Student: The starting design is a 94-residue minibinder against ribosome-binding factor A from Candidatus Moranbacteria, possibly just one domain of it.

Target: MRITKVNELLRKLLGEIMEREMSLKPGVFITIAKVDTSRDLRYTRMFISVFPEQEAHYVSETLKKELAKIQKHLYSKLHMKPMPKISFEIDKTAEEADKVEKILKELF

Starting binder: SNEKKEVIAEIKNIMKQMQEVYDAGTPDAKEKAKELMQKLYDLAKKHEHILSDEGKEYLAILKEFLEDDDLDAYQVIFLGRLAGQAFIMDIENQ

Folding the sequences together gives this model.
């Protein structure tokens, strides 16, 4: 099974759900940078990019409040038990991630 | 359009049958699930012209799942229902 293809489908579905469920203050934007799903399909973690990056804490707190609604919305679309349990991680420093990625690319 | 509504209804029916196969839990669940995944692929392929470029990508992904012999019944059903929902979302957003 190509888990990367599963992650691609889930990222698109979860992106639409978050767009409908999330209500962020003006000037704050988020994207799902990637999704990581366990091989047994029981757990899915969203990796969230925040703009501007200074709003990462605000977004984290908002996502914690909305996660149950996002989970419920996913169930309403798939209607399957068990469903992957959704969690998230906020990338606080896109600059640091870019630095690490650049270093890794240069080692090859 | 009537074609889009009919295809969405057929996708939903296939997805419902997948859930019923999972709930029944019979020894042939994997075979039944793969047959339903094949039906979903055939339906989406027949109506490929109503899919966006992104929706056609979902079709290619579904074909890869069909060709994967290592999936168990739960995985086939979950992936089939996920693809079905992705098709519905694609068609509805046009």
């Amino acid at each position: 099974m190509r888990i990367t293809k599963v992650n691609e489908l889930l990222r698109k579905l979860l992106g639409e759900i978050m767009e409908r469920e999330m209500s962020l203050k003006p000037g704050v934007f988020i994207t799902i940078a990637k999704v990581d799903t366990s091989r047994d399909l029981r757990y899915t973690r969203m990796f969230i990019s925040v703009f501007p990056e200074q709003e990462a804490h605000y977004v984290s707190e908002t996502l914690k409040k909305e996660l149950a609604k996002i989970q419920k919305h996913l169930y309403s679309k798939l209607h399957m038990k068990p469903m992957p349990k959704i969690s998230f991680e906020i990338d606080k420093t896109a600059e640091e991630a870019d630095k690490v990625e650049k270093i890794l690319k240069e080692l090859f | 359009s009537n074609e889009k509504k009919e295809v969405i209804a057929e996708i939903k029916n296939i997805m419902k049958q997948m859930q019923e196969v999972y709930d029944a839990g019979t020894p042939d669940a994997k075979e039944k699930a793969k047959e339903l995944m094949q039906k979903l692929y055939d339906l989406a392929k027949k109506h490929e012209h109503i899919l966006s470029d992104e929706g056609k990508e979902y079709l290619a992904i579904l074909k890869e799942f069909l060709e994967d012999d290592d999936l168990d019944a739960y995985q086939v059903i979950f992936l089939g229902r996920l693809a079905g929902q992705a098709f519905i979302m694609d068609i509805e957003n046009q």

How does it sit?

Tutor: All structures and binding outcomes here come from computation, not measurement. The binder's helix 3 lies along the target's Lys5, Leu9 and Lys12. Its helix 4 supplies Tyr74, Phe78, Leu79 and Leu82 to a largely hydrophobic surface that includes the target's Val6, Leu9, Leu10, Leu41, Leu78 and Met80. Helix 1 also reaches that methionine.

Student: Tell me if the first trial, Leu79Trp/Leu82Glu, compromises binding.

Tutor: Yes, predicted binding is far worse, with no reliable pose. These helix 4 leucines cover the target's Met1, Val6, Leu9, Leu10 and Leu78. Burying glutamate there is probably costly, though tryptophan's bulk may contribute. The starting design remains the current lead.

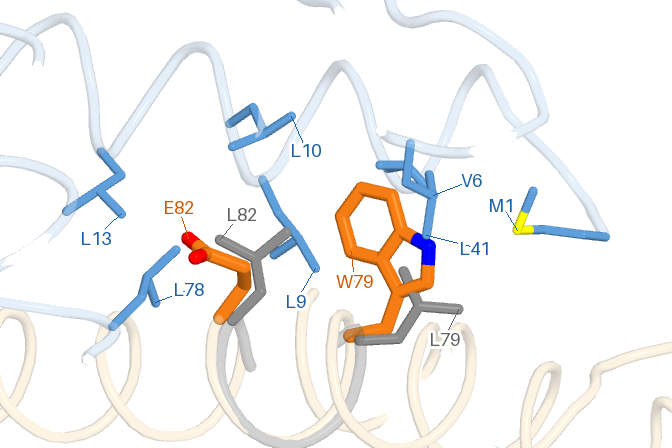
Leu79Trp/Leu82Glu overlaid on the earlier pose near the target's Met1, Val6, Leu9, Leu10 and Leu78, with old side chains gray, new ones orange and target residues blue. Dashes in these pictures mark polar contacts in a single prediction; the text goes by what most predictions agree on, which may be fewer bonds.

Student: In what direction, if any, would Glu64Gly/Leu71Phe move binding?

Tutor: It is predicted to stay put, so neither swap is kept. Glycine gives up helix 3's salt bridge to the target's Arg2, which seems dispensable. In the binder's loop, phenylalanine rests on the target's Met1 as leucine does.

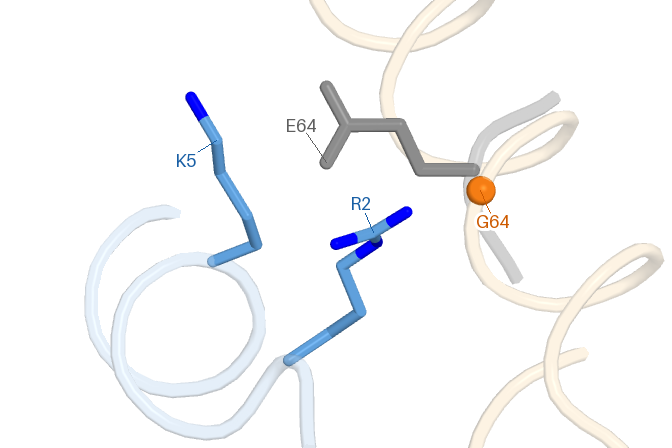
Glu64Gly beside the target's Arg2 and Lys5.

Student: How does Tyr22Phe affect recognition of the target?

Tutor: Modelled recognition is essentially the same, and tyrosine stays. On helix 1, it touches the target's Met80 and hydrogen-bonds to the target's Lys81 backbone. Phenylalanine simply leans on that lysine, suggesting the hydroxyl adds little.

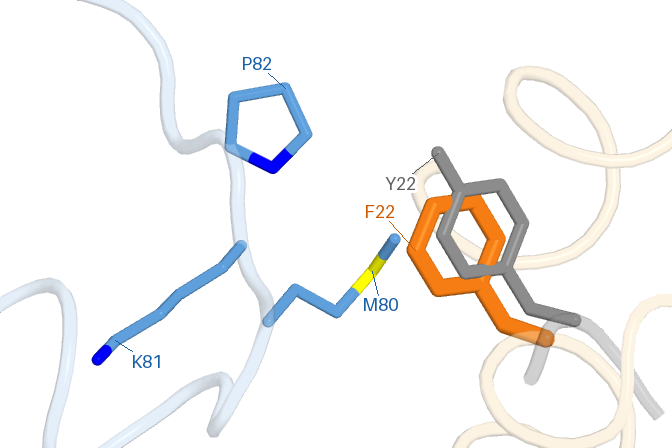
Tyr22Phe with the target's Met80, Lys81 and Pro82.

Student: Does Leu82Tyr/Gln85Arg compromise binding?

Tutor: Yes, computed binding falls and the pose becomes uncertain, so the pair is dropped. Tyrosine may be too large for Leu82's place among the target's leucines. Arginine brings positive charge where the binder's Gln85 meets the target's Leu13 and Lys77. Either could be responsible.

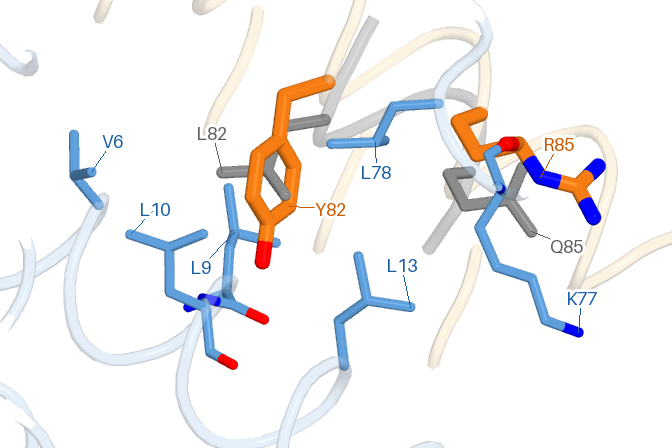
Leu82Tyr/Gln85Arg near the target's Leu9, Leu10, Leu13, Lys77 and Leu78.

Student: Which way would Ile61Glu/Tyr74Gln move it?

Tutor: Downward, in the prediction, with no dependable pose, and the current lead stands. The binder's Ile61 lies against the target's Lys5, Glu8 and Leu9, while Tyr74 both packs and hydrogen-bonds around the target's Leu41, Arg42, Met80 and Pro82. Polar replacements plausibly sacrifice packing at both sites.

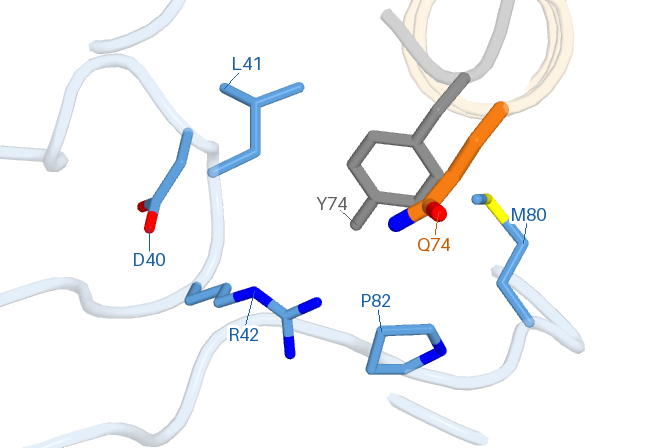
Tyr74Gln among the target's Leu41, Arg42, Met80 and Pro82.

Student: Help me understand what Glu64Phe/Leu71Ile does to recognition.

Tutor: Predicted recognition looks much the same, so neither is adopted. Phenylalanine trades the salt bridge for packing along the target's Arg2 and Lys5, and isoleucine still touches the target's Met1. Both binder positions appear permissive.

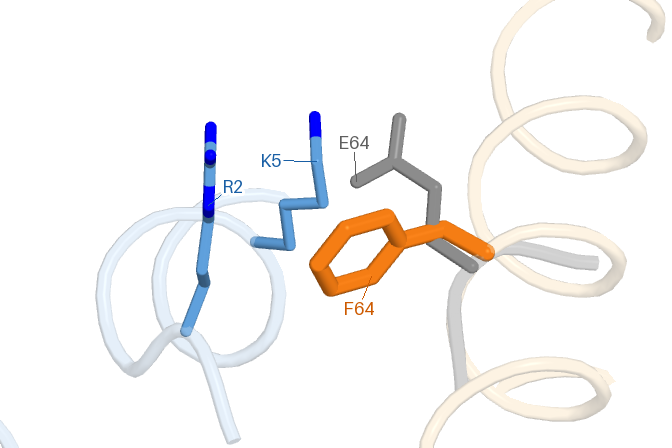
Glu64Phe against the target's Arg2 and Lys5.

Student: Tell me if Leu79Phe compromises binding.

Tutor: No, modelled binding is intact, though without a gain, so leucine stays. The ring keeps contact with the target's Val6 and exchanges Met1 for Leu41. There seems to be room for a somewhat larger hydrophobic group.

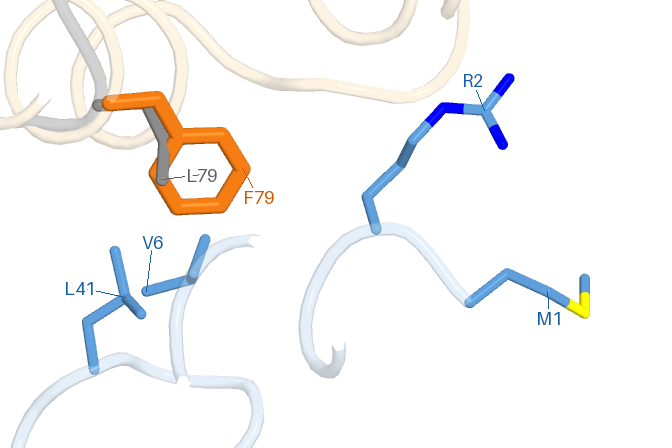
Leu79Phe with the target's Met1, Val6 and Leu41.

Student: In what direction would Tyr58Phe/Leu82Ile move binding?

Tutor: Neither way, by the prediction, and the current lead is unchanged. Phenylalanine on helix 3 retains the target's Leu9 and Lys12, and isoleucine retains the target's Leu9, Leu10 and Leu78. Similar size and hydrophobicity probably preserve the fit.

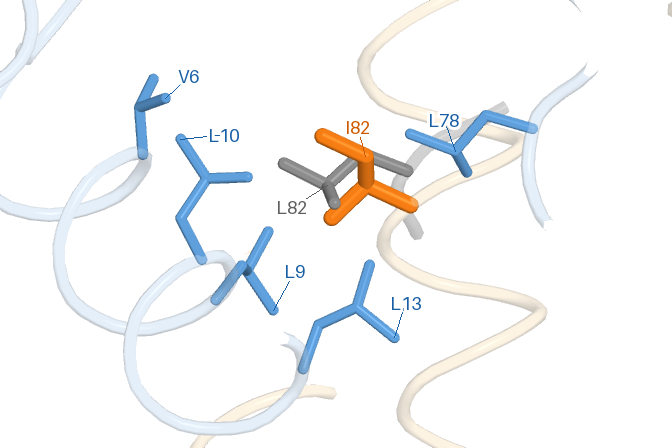
Leu82Ile among the target's Val6, Leu9, Leu10, Leu13 and Leu78.

Student: What does Phe65Gln do to recognition?

Tutor: Predicted recognition improves greatly, making this the current lead. On helix 3, phenylalanine covers the target's Lys5, Val6 and Leu9, whereas glutamine makes no lasting contact. Elsewhere, the binder's Gln19 takes over Tyr22's hydrogen bond to the target's Lys81 backbone, and Tyr22 moves onto the target's Pro82. The binder may settle differently, but these contacts don't explain so large a gain.

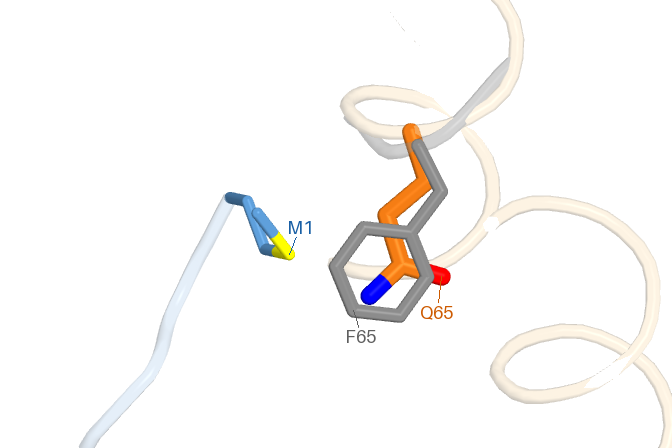
Phe65Gln, with the old binder overlaid on the new pose and the target's Met1 drawn.

Student: Does adding Ile77Met/Arg81Lys compromise binding?

Tutor: It doesn't; it strengthens predicted binding, and this becomes the current lead. On helix 4, Ile77 by now has no persistent contact, while methionine reaches the target's Met80. Lysine preserves arginine's hydrogen bonds to the backbone of the target's Leu78 and His79. The flexible methionine may fill a gap, but the credit belongs to the pair.

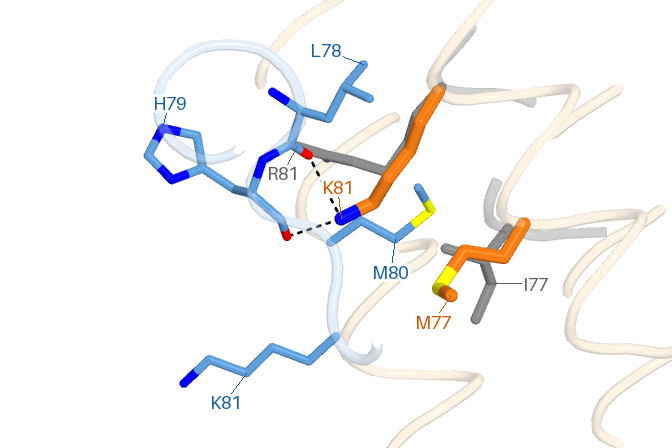
Ile77Met/Arg81Lys beside the target's Leu78, His79 and Met80.

Student: Which way would Lys81Leu/Leu82Asn move binding?

Tutor: Sharply downward, as computed, with no trustworthy pose, so both are discarded. Leucine cannot make the lysine side chain's hydrogen bonds. Asparagine puts a polar amide where Leu82 now meets the target's Val6, Leu9 and Leu10. Both losses could matter.

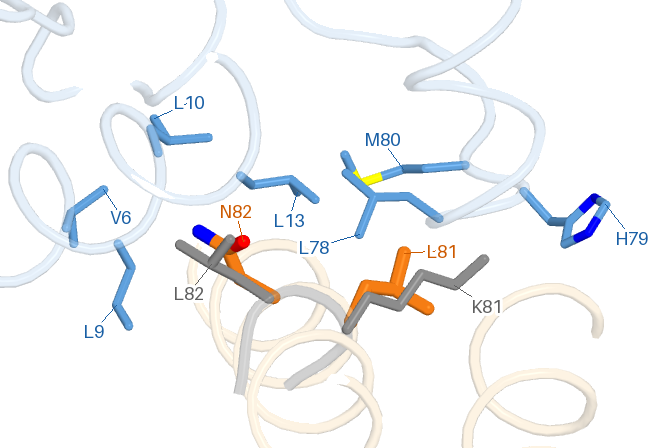
Lys81Leu/Leu82Asn overlaid on the earlier pose near the target's Val6, Leu9, Leu10, Leu78 and His79.

Student: I wonder how Tyr74His affects recognition.

Tutor: Modelled recognition suffers, so tyrosine stays. Histidine still touches the target's Leu41 and Pro82, but loses tyrosine's hydrogen bonds to their backbones and its packing on Arg42. The shorter side chain probably cannot span these target loops.

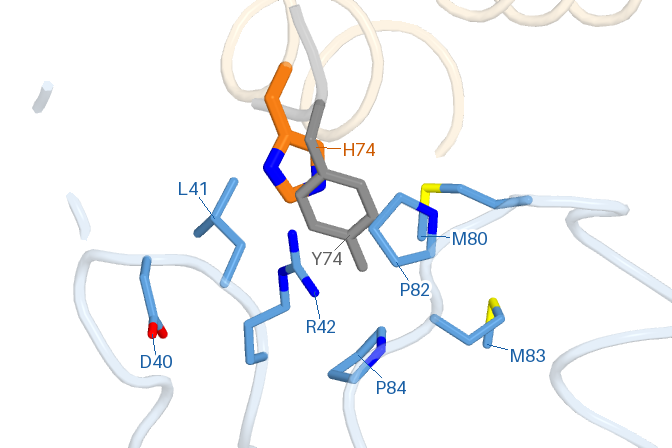
Tyr74His with the target's Leu41, Arg42 and Pro82.

Student: Tell me if Leu82Arg compromises binding.

Tutor: Yes, severely in the prediction, which finds no convincing pose; leucine is retained. This lone swap shows how sensitive the position is. A long, charged side chain presumably cannot settle against the target's Val6, Leu9 and Leu10.

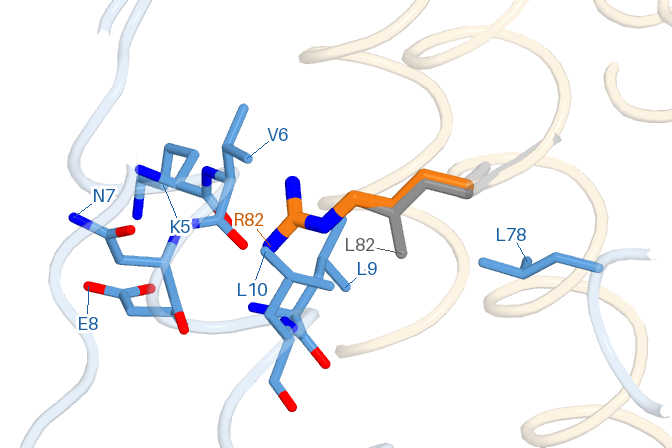
Leu82Arg overlaid on the earlier pose near the target's Val6, Leu9 and Leu10.

Student: In what direction would Glu57Tyr/Glu64Asp move binding?

Tutor: Downward, by the prediction, so the current lead holds. On helix 3, tyrosine replaces a salt bridge to the target's Lys5 with hydrogen bonds to Lys5 and Glu8. Aspartate keeps the bridge to the target's Arg2. Since position 64 tolerates other swaps, tyrosine is the likelier cause, though it isn't tested alone.

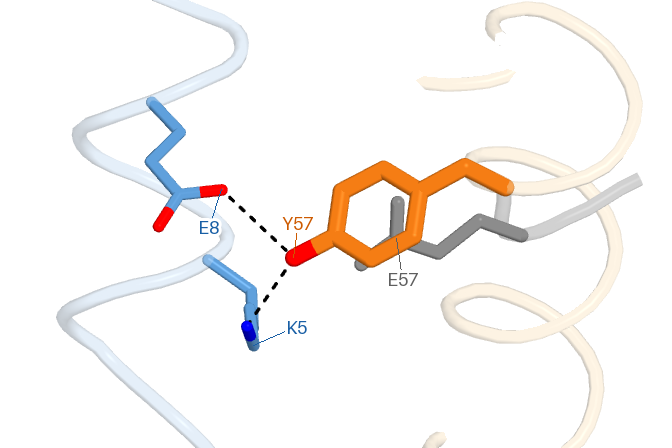
Glu57Tyr beside the target's Lys5 and Glu8.

Student: How does Gln65Phe/Ala86Val affect recognition?

Tutor: Predicted recognition improves, and this becomes the current lead. Phenylalanine regains the target's Lys5, Val6 and Leu9, where glutamine has no stable contact. On helix 4, valine presses against that same Leu9, which alanine only grazes. Tighter packing there may outweigh the binder's Glu57 losing its salt bridge. Yet removing Phe65 helps in the starting design, so either its value depends on the other swaps or valine carries the gain.

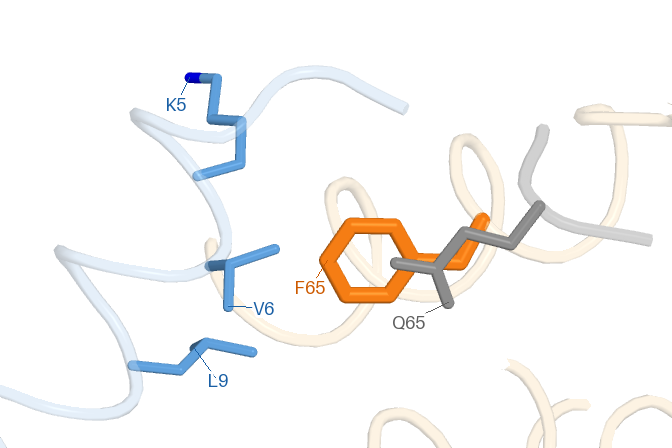
Gln65Phe against the target's Lys5, Val6 and Leu9.

Student: Does Gln19Leu/Lys81His compromise binding?

Tutor: Yes, computed binding is far worse, and neither swap is kept. Leucine leaves the target's Met80 and Lys81 for His79, losing glutamine's backbone hydrogen bond. Histidine still packs on the target's Leu78 and Met80, but lacks lysine's bonds to the Leu78 and His79 backbone. Losing polar anchors around this target loop is a plausible cause.

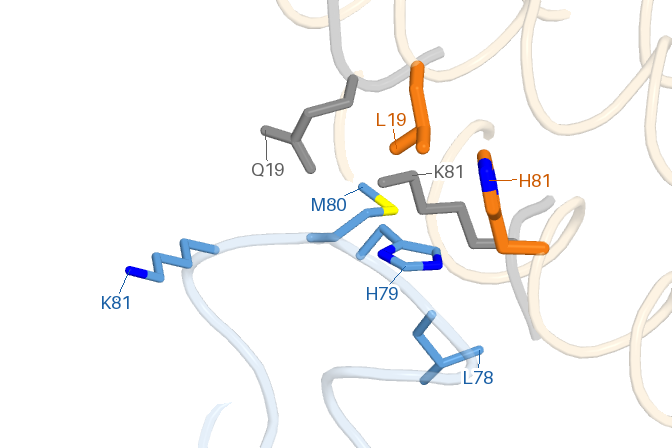
Gln19Leu/Lys81His near the target's Leu78, His79, Met80 and Lys81.

Student: Which way would Gln19Trp/Tyr58Gln move binding?

Tutor: It stays about level in the prediction, so the current lead stands. Tryptophan keeps the packing on the target's Met80 and Lys81 without the hydrogen bond, and glutamine touches the target's Leu9 as tyrosine does. Gln19's bond thus looks replaceable, which hints that the binder's Lys81 matters more in the previous trial.

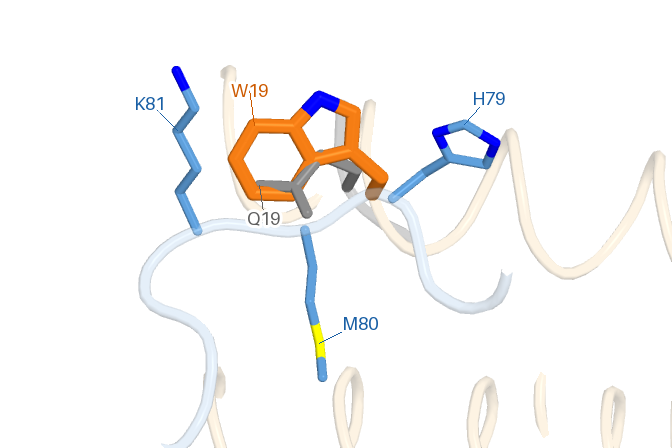
Gln19Trp with the target's His79, Met80 and Lys81.

Student: Which design comes out best overall?

Tutor: The one carrying Ile77Met/Arg81Lys/Ala86Val, with position 65 back to phenylalanine. It is predicted to bind far better than the start, with a confidently modelled interface.

Final binder: SNEKKEVIAEIKNIMKQMQEVYDAGTPDAKEKAKELMQKLYDLAKKHEHILSDEGKEYLAILKEFLEDDDLDAYQVMFLGKLAGQVFIMDIENQ

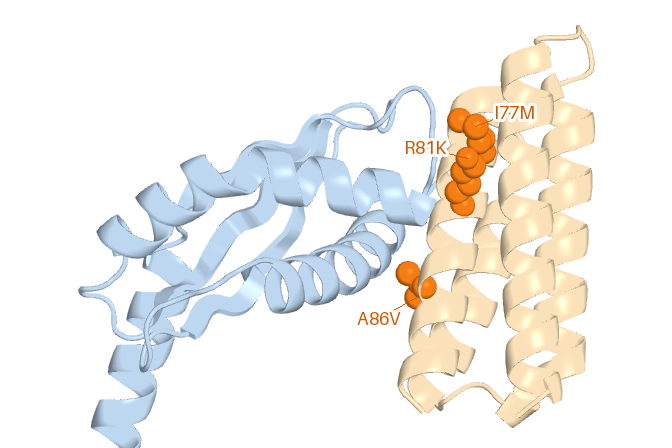
The whole final complex, with the target pale blue, the binder pale orange and side chains that differ from the start as orange spheres.

Student: So what does this target want from a binder?

Tutor: The predictions favor a hydrophobic helix 4 face with a few polar anchors. Binder position 82 needs a medium aliphatic side chain, leucine or isoleucine, against the target's Leu9 and Leu10. Position 74 favors tyrosine, which packs and reaches the target's backbone. Position 81 favors lysine or arginine, bonding to the backbone of the target's Leu78 and His79, although that evidence comes from paired swaps. Met77 and Val86, each introduced in an improving pair, add packing on the target's Met80 and Leu9. The binder's Phe78 and Ile61 also sit centrally, but neither is tested alone.

Binder positions 19, 22, 58, 64, 71 and 79 allow some variety, and position 65 must be judged in context. The predictions argue against charged, polar or bulky residues at 82, shortening Tyr74, and giving up the hydrogen bonds at 81.